How does a small protein grip a surface where greasy patches lie among charges of both signs? This site on the GrdX protein poses that problem: a helix and its neighbouring loops mix nonpolar side chains with acidic and basic ones, and a binder must cover the former without leaving the latter buried and unpaired.

The target sequence: MLLLTNNEKFKQIENELNSNKLNLEYQDITYIEILEKARDLIHKGYKLLTHPLYGSVKPNETLYRSVVLEEAEEFDIQSLLLIEEAIVTAEKFKKNKMTPNWTESVKDDFRVIDFDLIKKTIDRIFQ

The starting design, a 75-residue helical minibinder: GEDEVRKEAFSLILELIDLLSEVEAGKATEETPKKLEDLVKRFEKLIEENPEYSDLLEFYMFIFFAFAAEIEKLQ

Every structure and outcome here is a computed prediction, untested by experiment. The binder meets the target with helices 1 and 3. Each variant is compared with the parent sequence, meaning the best design up to that point.

What is the predicted binding outcome of R6K, F10Y, L14N and A66Q together? A large reduction. In the parent's helix 1, Arg6 forms a salt bridge with target Asp109, Phe10 lies against target Asp109, Val112 and Ile113, and Leu14 grazes the surface. Ala66, in helix 3, rests on target Ser56. The variant cannot be placed reliably on the target, and no single swap can be blamed.

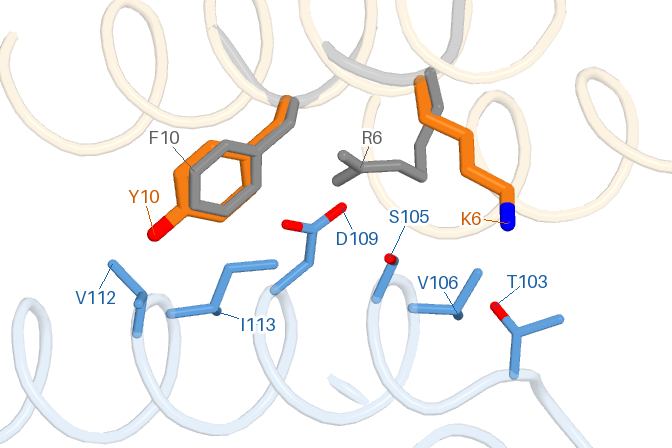
F10Y and R6K are laid onto the parent's pose near target Ser105, Asp109 and Ile113, with old side chains gray, new ones orange and target residues blue. These views use one predicted model apiece and draw its polar contacts as dashes; the text goes by what most predictions agree on, which may be fewer bonds.

What happens to modelled binding if we go with L14F? It gets weaker. Where leucine only brushes target Val112 and Asp116, the ring presses against both and against Ile113. Elsewhere, however, binder Phe67 loses target Ser56 and Val57, and binder Phe59 trades target Pro100 for Val106. Extra bulk on helix 1 may disturb the seating of helix 3.

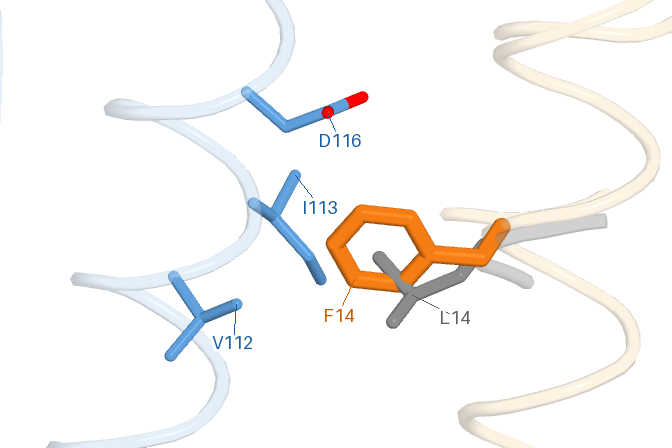
L14F is shown beside target Val112, Ile113 and Asp116.

Is R6H expected to be a help, a hindrance, or neither for binding? A serious hindrance. The parent's Arg6 leans on target Ser105 while pairing with Asp109, and with histidine no dependable binding arrangement emerges. Histidine is shorter and mostly uncharged, so it probably cannot sustain the salt bridge.

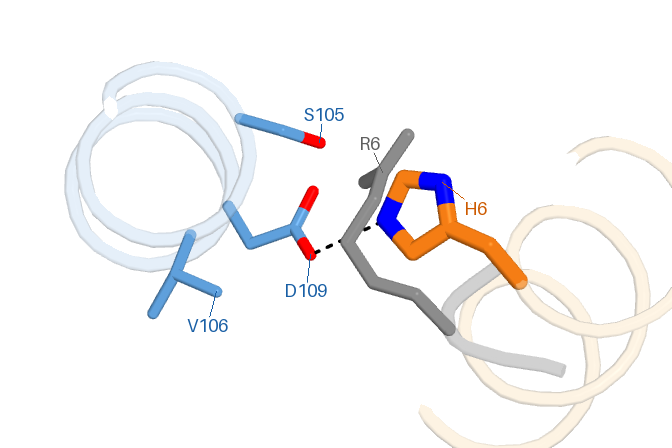
R6H is shown with target Ser105, Val106 and Asp109.

How is the computed favourability of binding affected by F10W? It goes down sharply. The variant's position on the target is uncertain, so its contacts cannot be read. Tryptophan's double ring may be too large for the space that phenylalanine fills against target Asp109, Val112 and Ile113.

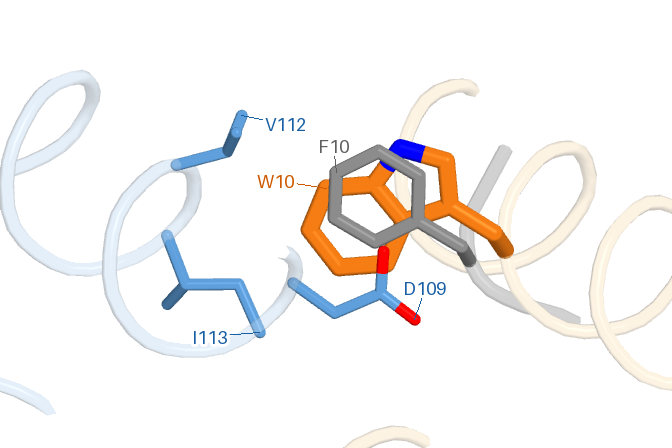
F10W is shown against target Asp109, Val112 and Ile113.

With E70D, would the binder be predicted to hold the target more firmly? No, about as firmly as before. Glu70, in binder helix 3, hardly reaches target Ser56, whereas aspartate hydrogen-bonds to it. Binder Ser21 also gains a hydrogen bond to target Arg124. Such bonds may do little more than replace bonds to water, and the swap is not kept.

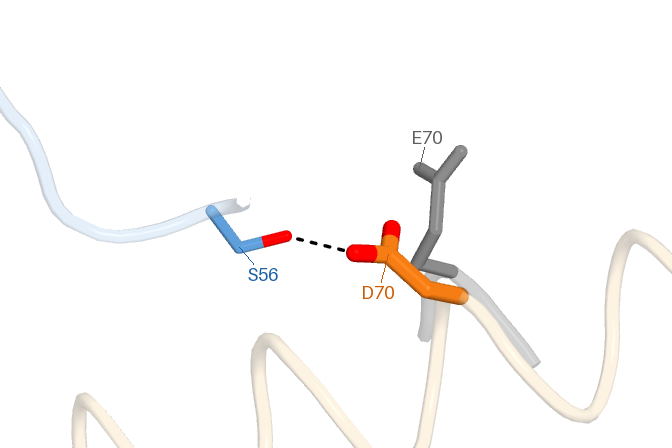
E70D is shown next to target Ser56.

What is the modelled outcome of combining R6L, L14F, L56S and F67N? A large reduction in binding, with no credible complex. The swaps remove the charge that pairs with target Asp109, enlarge binder position 14, shrink a leucine near target Val106, and put an amide in place of the ring covering target Ser56, Val57 and Leu117. Their effects cannot be separated.

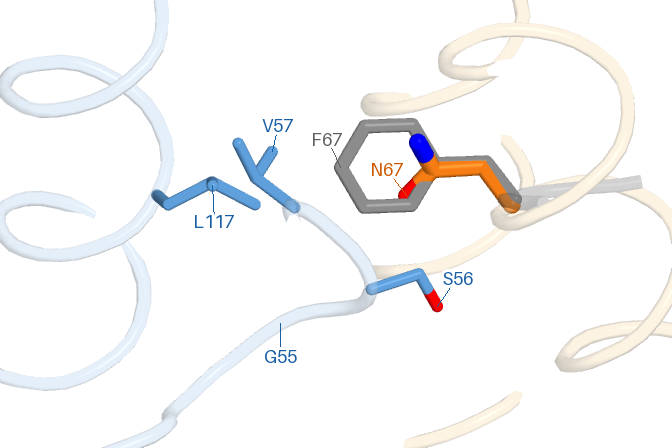
F67N is laid onto the parent's pose near target Gly55, Ser56, Val57 and Leu117.

What happens to predicted binding with S21D? It improves. Serine at this helix 1 position rests against target Lys120. Aspartate keeps that contact and adds a salt bridge to target Arg124, while binder Glu24 and Tyr60 gain packing against target Arg124 and Phe110, respectively. A negative charge seems to suit this basic end of the target helix. The variant becomes the parent sequence.

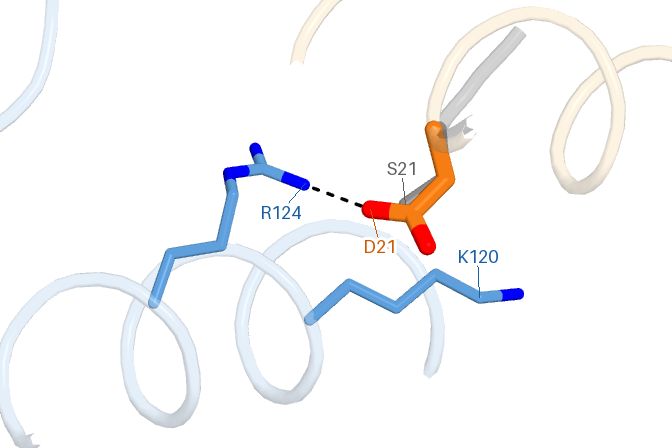
S21D is shown with target Lys120 and Arg124.

Does F59N help or hinder computed binding, or do neither? It hinders it greatly. In the current parent, Phe59 of helix 3 lies against target Pro100, and with asparagine the binder finds no settled position. An amide may be costly to bury near the nonpolar rings of target Pro100, Trp102 and Phe110.

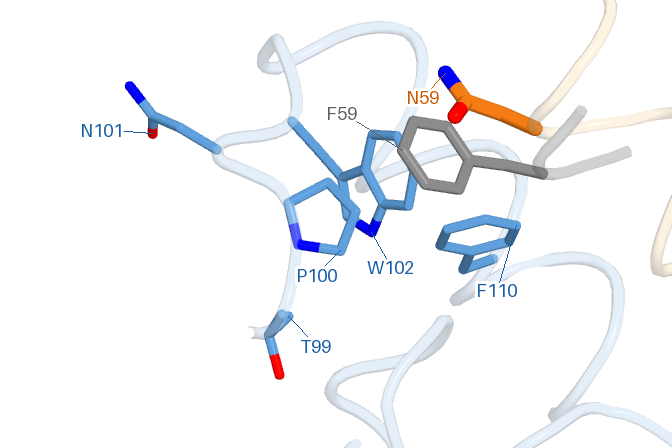
F59N is shown near target Pro100, Trp102 and Phe110.

How does F10H affect the predicted favourability of binding? It falls steeply, and no trustworthy complex results. Histidine is smaller than phenylalanine, so bulk is an unlikely cause. Its polar ring is probably a poor cover for target Val112 and Ile113.

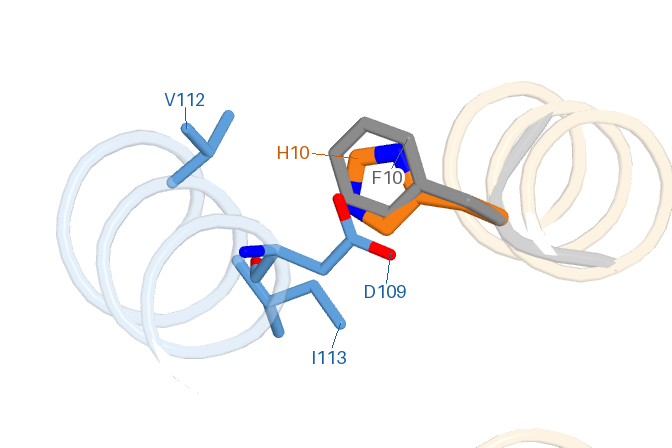
F10H is laid onto the parent's pose by target Asp109, Val112 and Ile113.

Would the binder be expected to hold on more firmly with R6M? No, far less firmly. Methionine offers much of arginine's length but no charge for target Asp109, and the binder's placement becomes uncertain. Together with R6H, this suggests that the salt bridge matters more than simply filling the space.

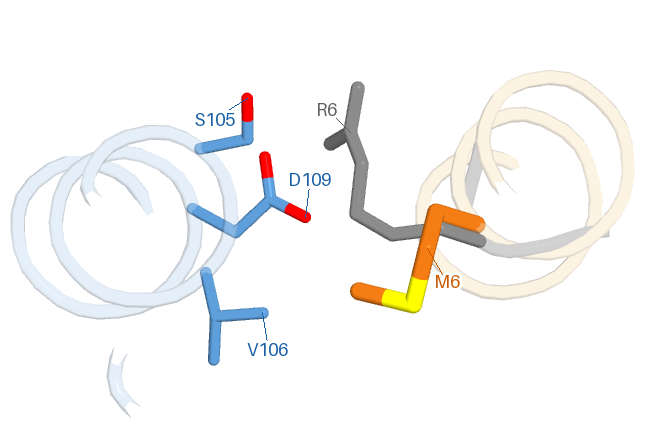
R6M is laid onto the parent's pose by target Ser105, Val106 and Asp109.

What is the computed binding outcome of F10W now that the parent carries Asp21? A large reduction, as before. Phenylalanine's fit against the target helix again gives way to an ill-defined complex. The added salt bridge farther along helix 1 apparently cannot make up for an oversized ring.

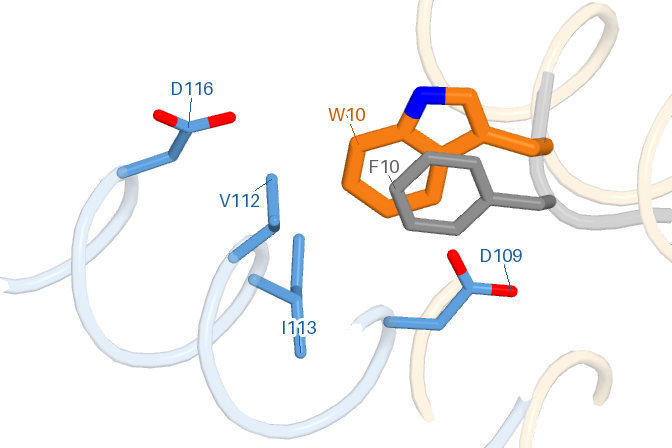
F10W is shown among target Asp109, Val112, Ile113 and Asp116.

What happens to modelled binding if we take F59A? It improves greatly. Phenylalanine touches target Pro100, whereas alanine settles against Trp102. Binder Leu14, Tyr60 and Phe62 gain contacts with target Asp116, Val106 and Lys58, respectively, although binder Phe67 loses target Val57. A small side chain may let the whole binder seat better, and the asparagine result suggests that it should also be nonpolar. Ala59 joins Asp21 in the parent sequence.

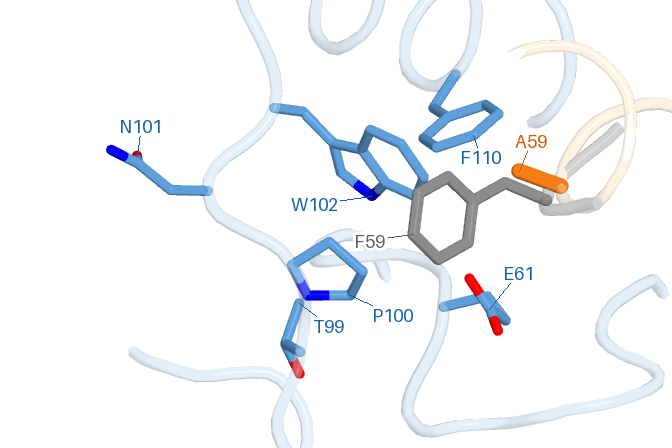
F59A is shown near target Glu61, Pro100, Trp102 and Phe110.

What is the predicted verdict on Y60A: help, hindrance, or neither? A major hindrance. Tyr60, in binder helix 3, nestles against target Val106, Asp109 and Phe110 and hydrogen-bonds to Asp109. Alanine lacks both ring and hydroxyl, and the variant has no reliable docked position. Which loss matters more remains open.

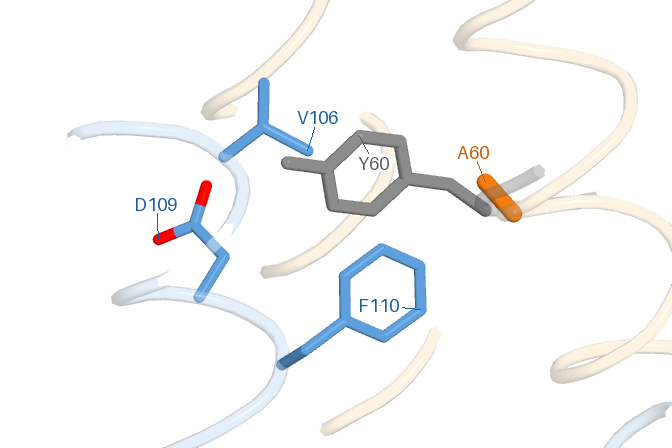
Y60A is shown with target Val106, Asp109 and Phe110.

How is the computed favourability of binding affected by A59P? It is essentially unaffected. Proline keeps alanine's contact with target Trp102 and also reaches Phe110. Binder Ile17 gains target Ile113, but binder Glu24 loses a hydrogen bond to target Tyr54, and binder Phe67 leaves target Gly55. The result fits a preference for a compact nonpolar residue, and alanine stays.

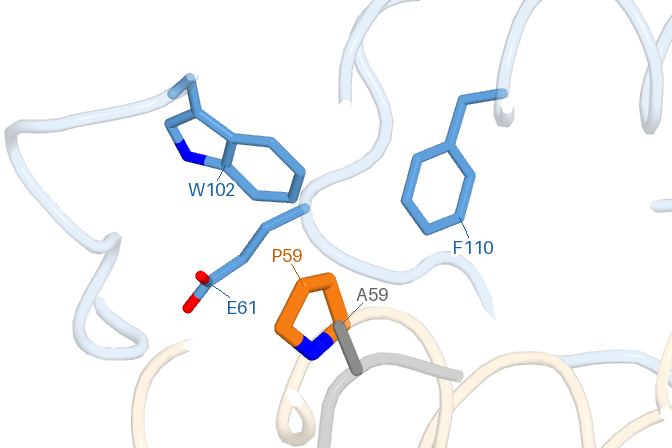
A59P is shown beside target Glu61, Trp102 and Phe110.

With F10L, E24K, D55F and F62D together, would the modelled grip be firmer? Yes, firmer. In helix 1, Leu10 keeps the ring's contacts with target Asp109 and Ile113, and binder Leu14 picks up target Val112. Lys24 gives up glutamate's hydrogen bond to target Tyr54 and its salt bridge to Arg124, leaving like charges side by side.

In helix 3, Phe55 lies against target Pro100 and Trp102, where aspartate has no lasting contact. Binder Asp62 adds a salt bridge to phenylalanine's packing against target Lys58, though it also sits near the negative target Glu61. Binder Tyr60 loses target Phe110. The gains plausibly outweigh the costs, but no swap can be credited alone. All four pass into the parent sequence.

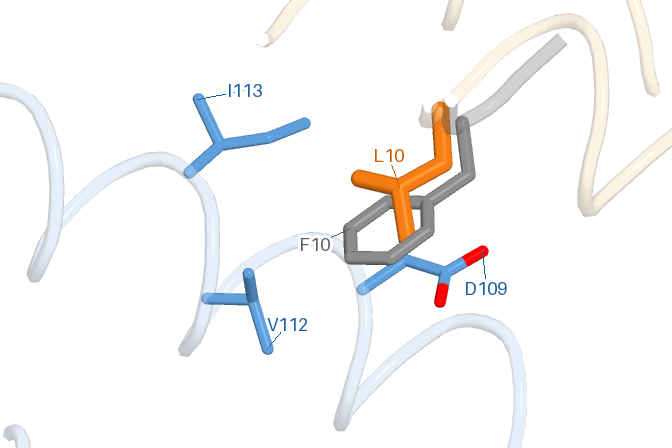
F10L is shown against target Asp109, Val112 and Ile113.

What is the predicted binding outcome of F67W? No meaningful shift. Tryptophan at this helix 3 position retains phenylalanine's contacts with target Gly55 and Leu117 and extends to Tyr54. There seems to be room for a larger ring here but little reward for it, so phenylalanine remains.

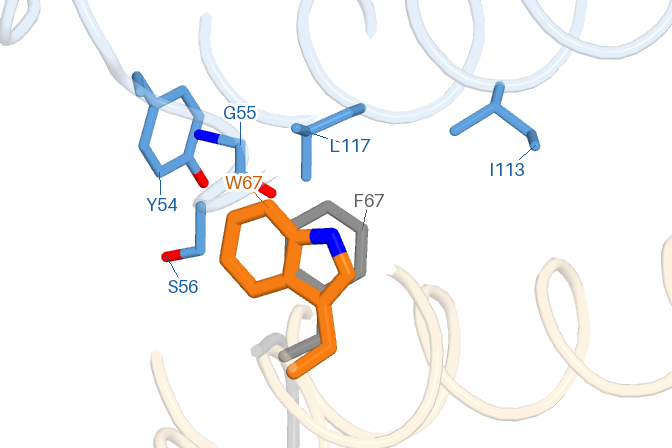
F67W is shown near target Tyr54, Gly55 and Leu117.

What happens to computed binding with K24I, E48R, F55E and K73R? It is roughly unchanged. Binder Ile24 still touches target Arg124, without lysine's charge repulsion, while binder Glu55 forfeits the ring's packing against target Pro100 and Trp102. Binder positions 48 and 73, in helices 2 and 3, make no persistent target contact either way. A gain and a loss may cancel, or both may be small. The parent sequence stands.

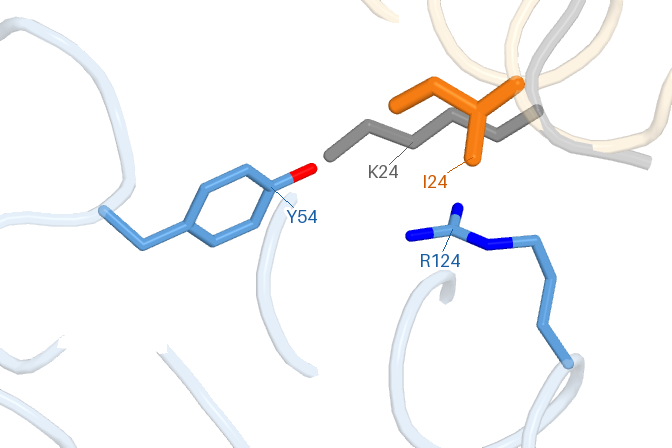
K24I is shown with target Tyr54 and Arg124.

Are L20I, F55L, I63T and F67I together expected to help or hinder binding? Neither, really. Binder position 20 skims target Leu117 before and after. In helix 3, Leu55 only grazes target Trp102, Thr63 makes glancing contacts where isoleucine sits against target Val57, Phe110 and Ile113, and Ile67 keeps target Leu117 but loses Gly55. Binder Ile17 gains target Ile113 and Asp116, while binder Glu58 nears the like charge of target Glu61. The contacts do not readily explain why thinner packing costs so little. These swaps are not kept.

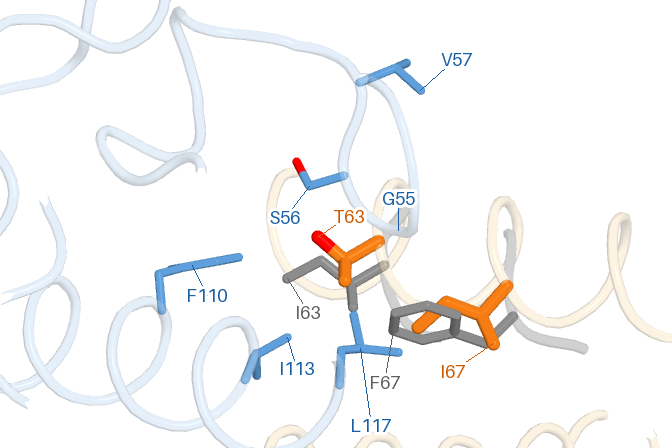
I63T and F67I are shown among target Ser56, Val57, Phe110, Ile113 and Leu117.

The best design overall carries F10L, S21D, E24K, D55F, F59A and F62D. It is predicted to bind far better than the starting design, and its interface is modelled with confidence.

Its sequence: GEDEVRKEALSLILELIDLLDEVKAGKATEETPKKLEDLVKRFEKLIEENPEYSFLLEAYMDIFFAFAAEIEKLQ

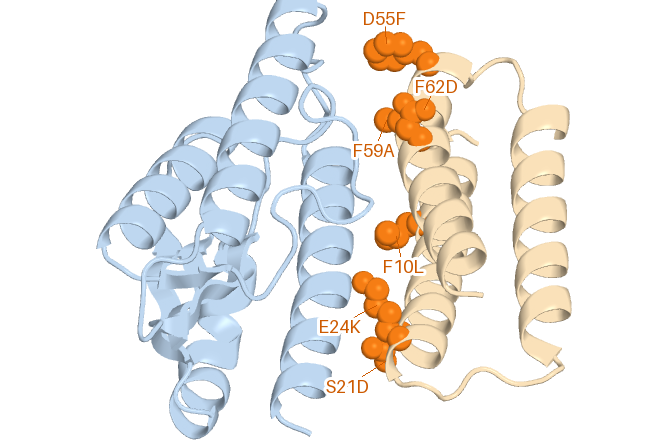
The whole final complex is shown with the target pale blue, the binder pale orange and the side chains that differ from the start as orange spheres.

For this target, the predictions favour a binder that engages target Asp109 from both helices, through a salt bridge from Arg6 and a hydrogen bond from Tyr60. Binder position 10 appears to need a medium-sized nonpolar side chain, leucine or phenylalanine, against target Ile113. Position 59 does best with a small nonpolar one, alanine or proline, beside target Trp102. Aspartate at position 21 suits target Lys120 and Arg124.

Binder Ile13, Leu14, Ile17, Ile63 and Phe67 complete the nonpolar face, with some apparent latitude at 63 and 67. Binder Phe55 by target Pro100 and Trp102, and binder Asp62 by target Lys58, are reasonable choices, although their support comes only from a combined variant.

The predictions argue against removing the charge at binder position 6, placing a polar or oversized ring at 10, enlarging 14 to phenylalanine, putting an amide or a bulky ring at 59, and trimming Tyr60 to alanine.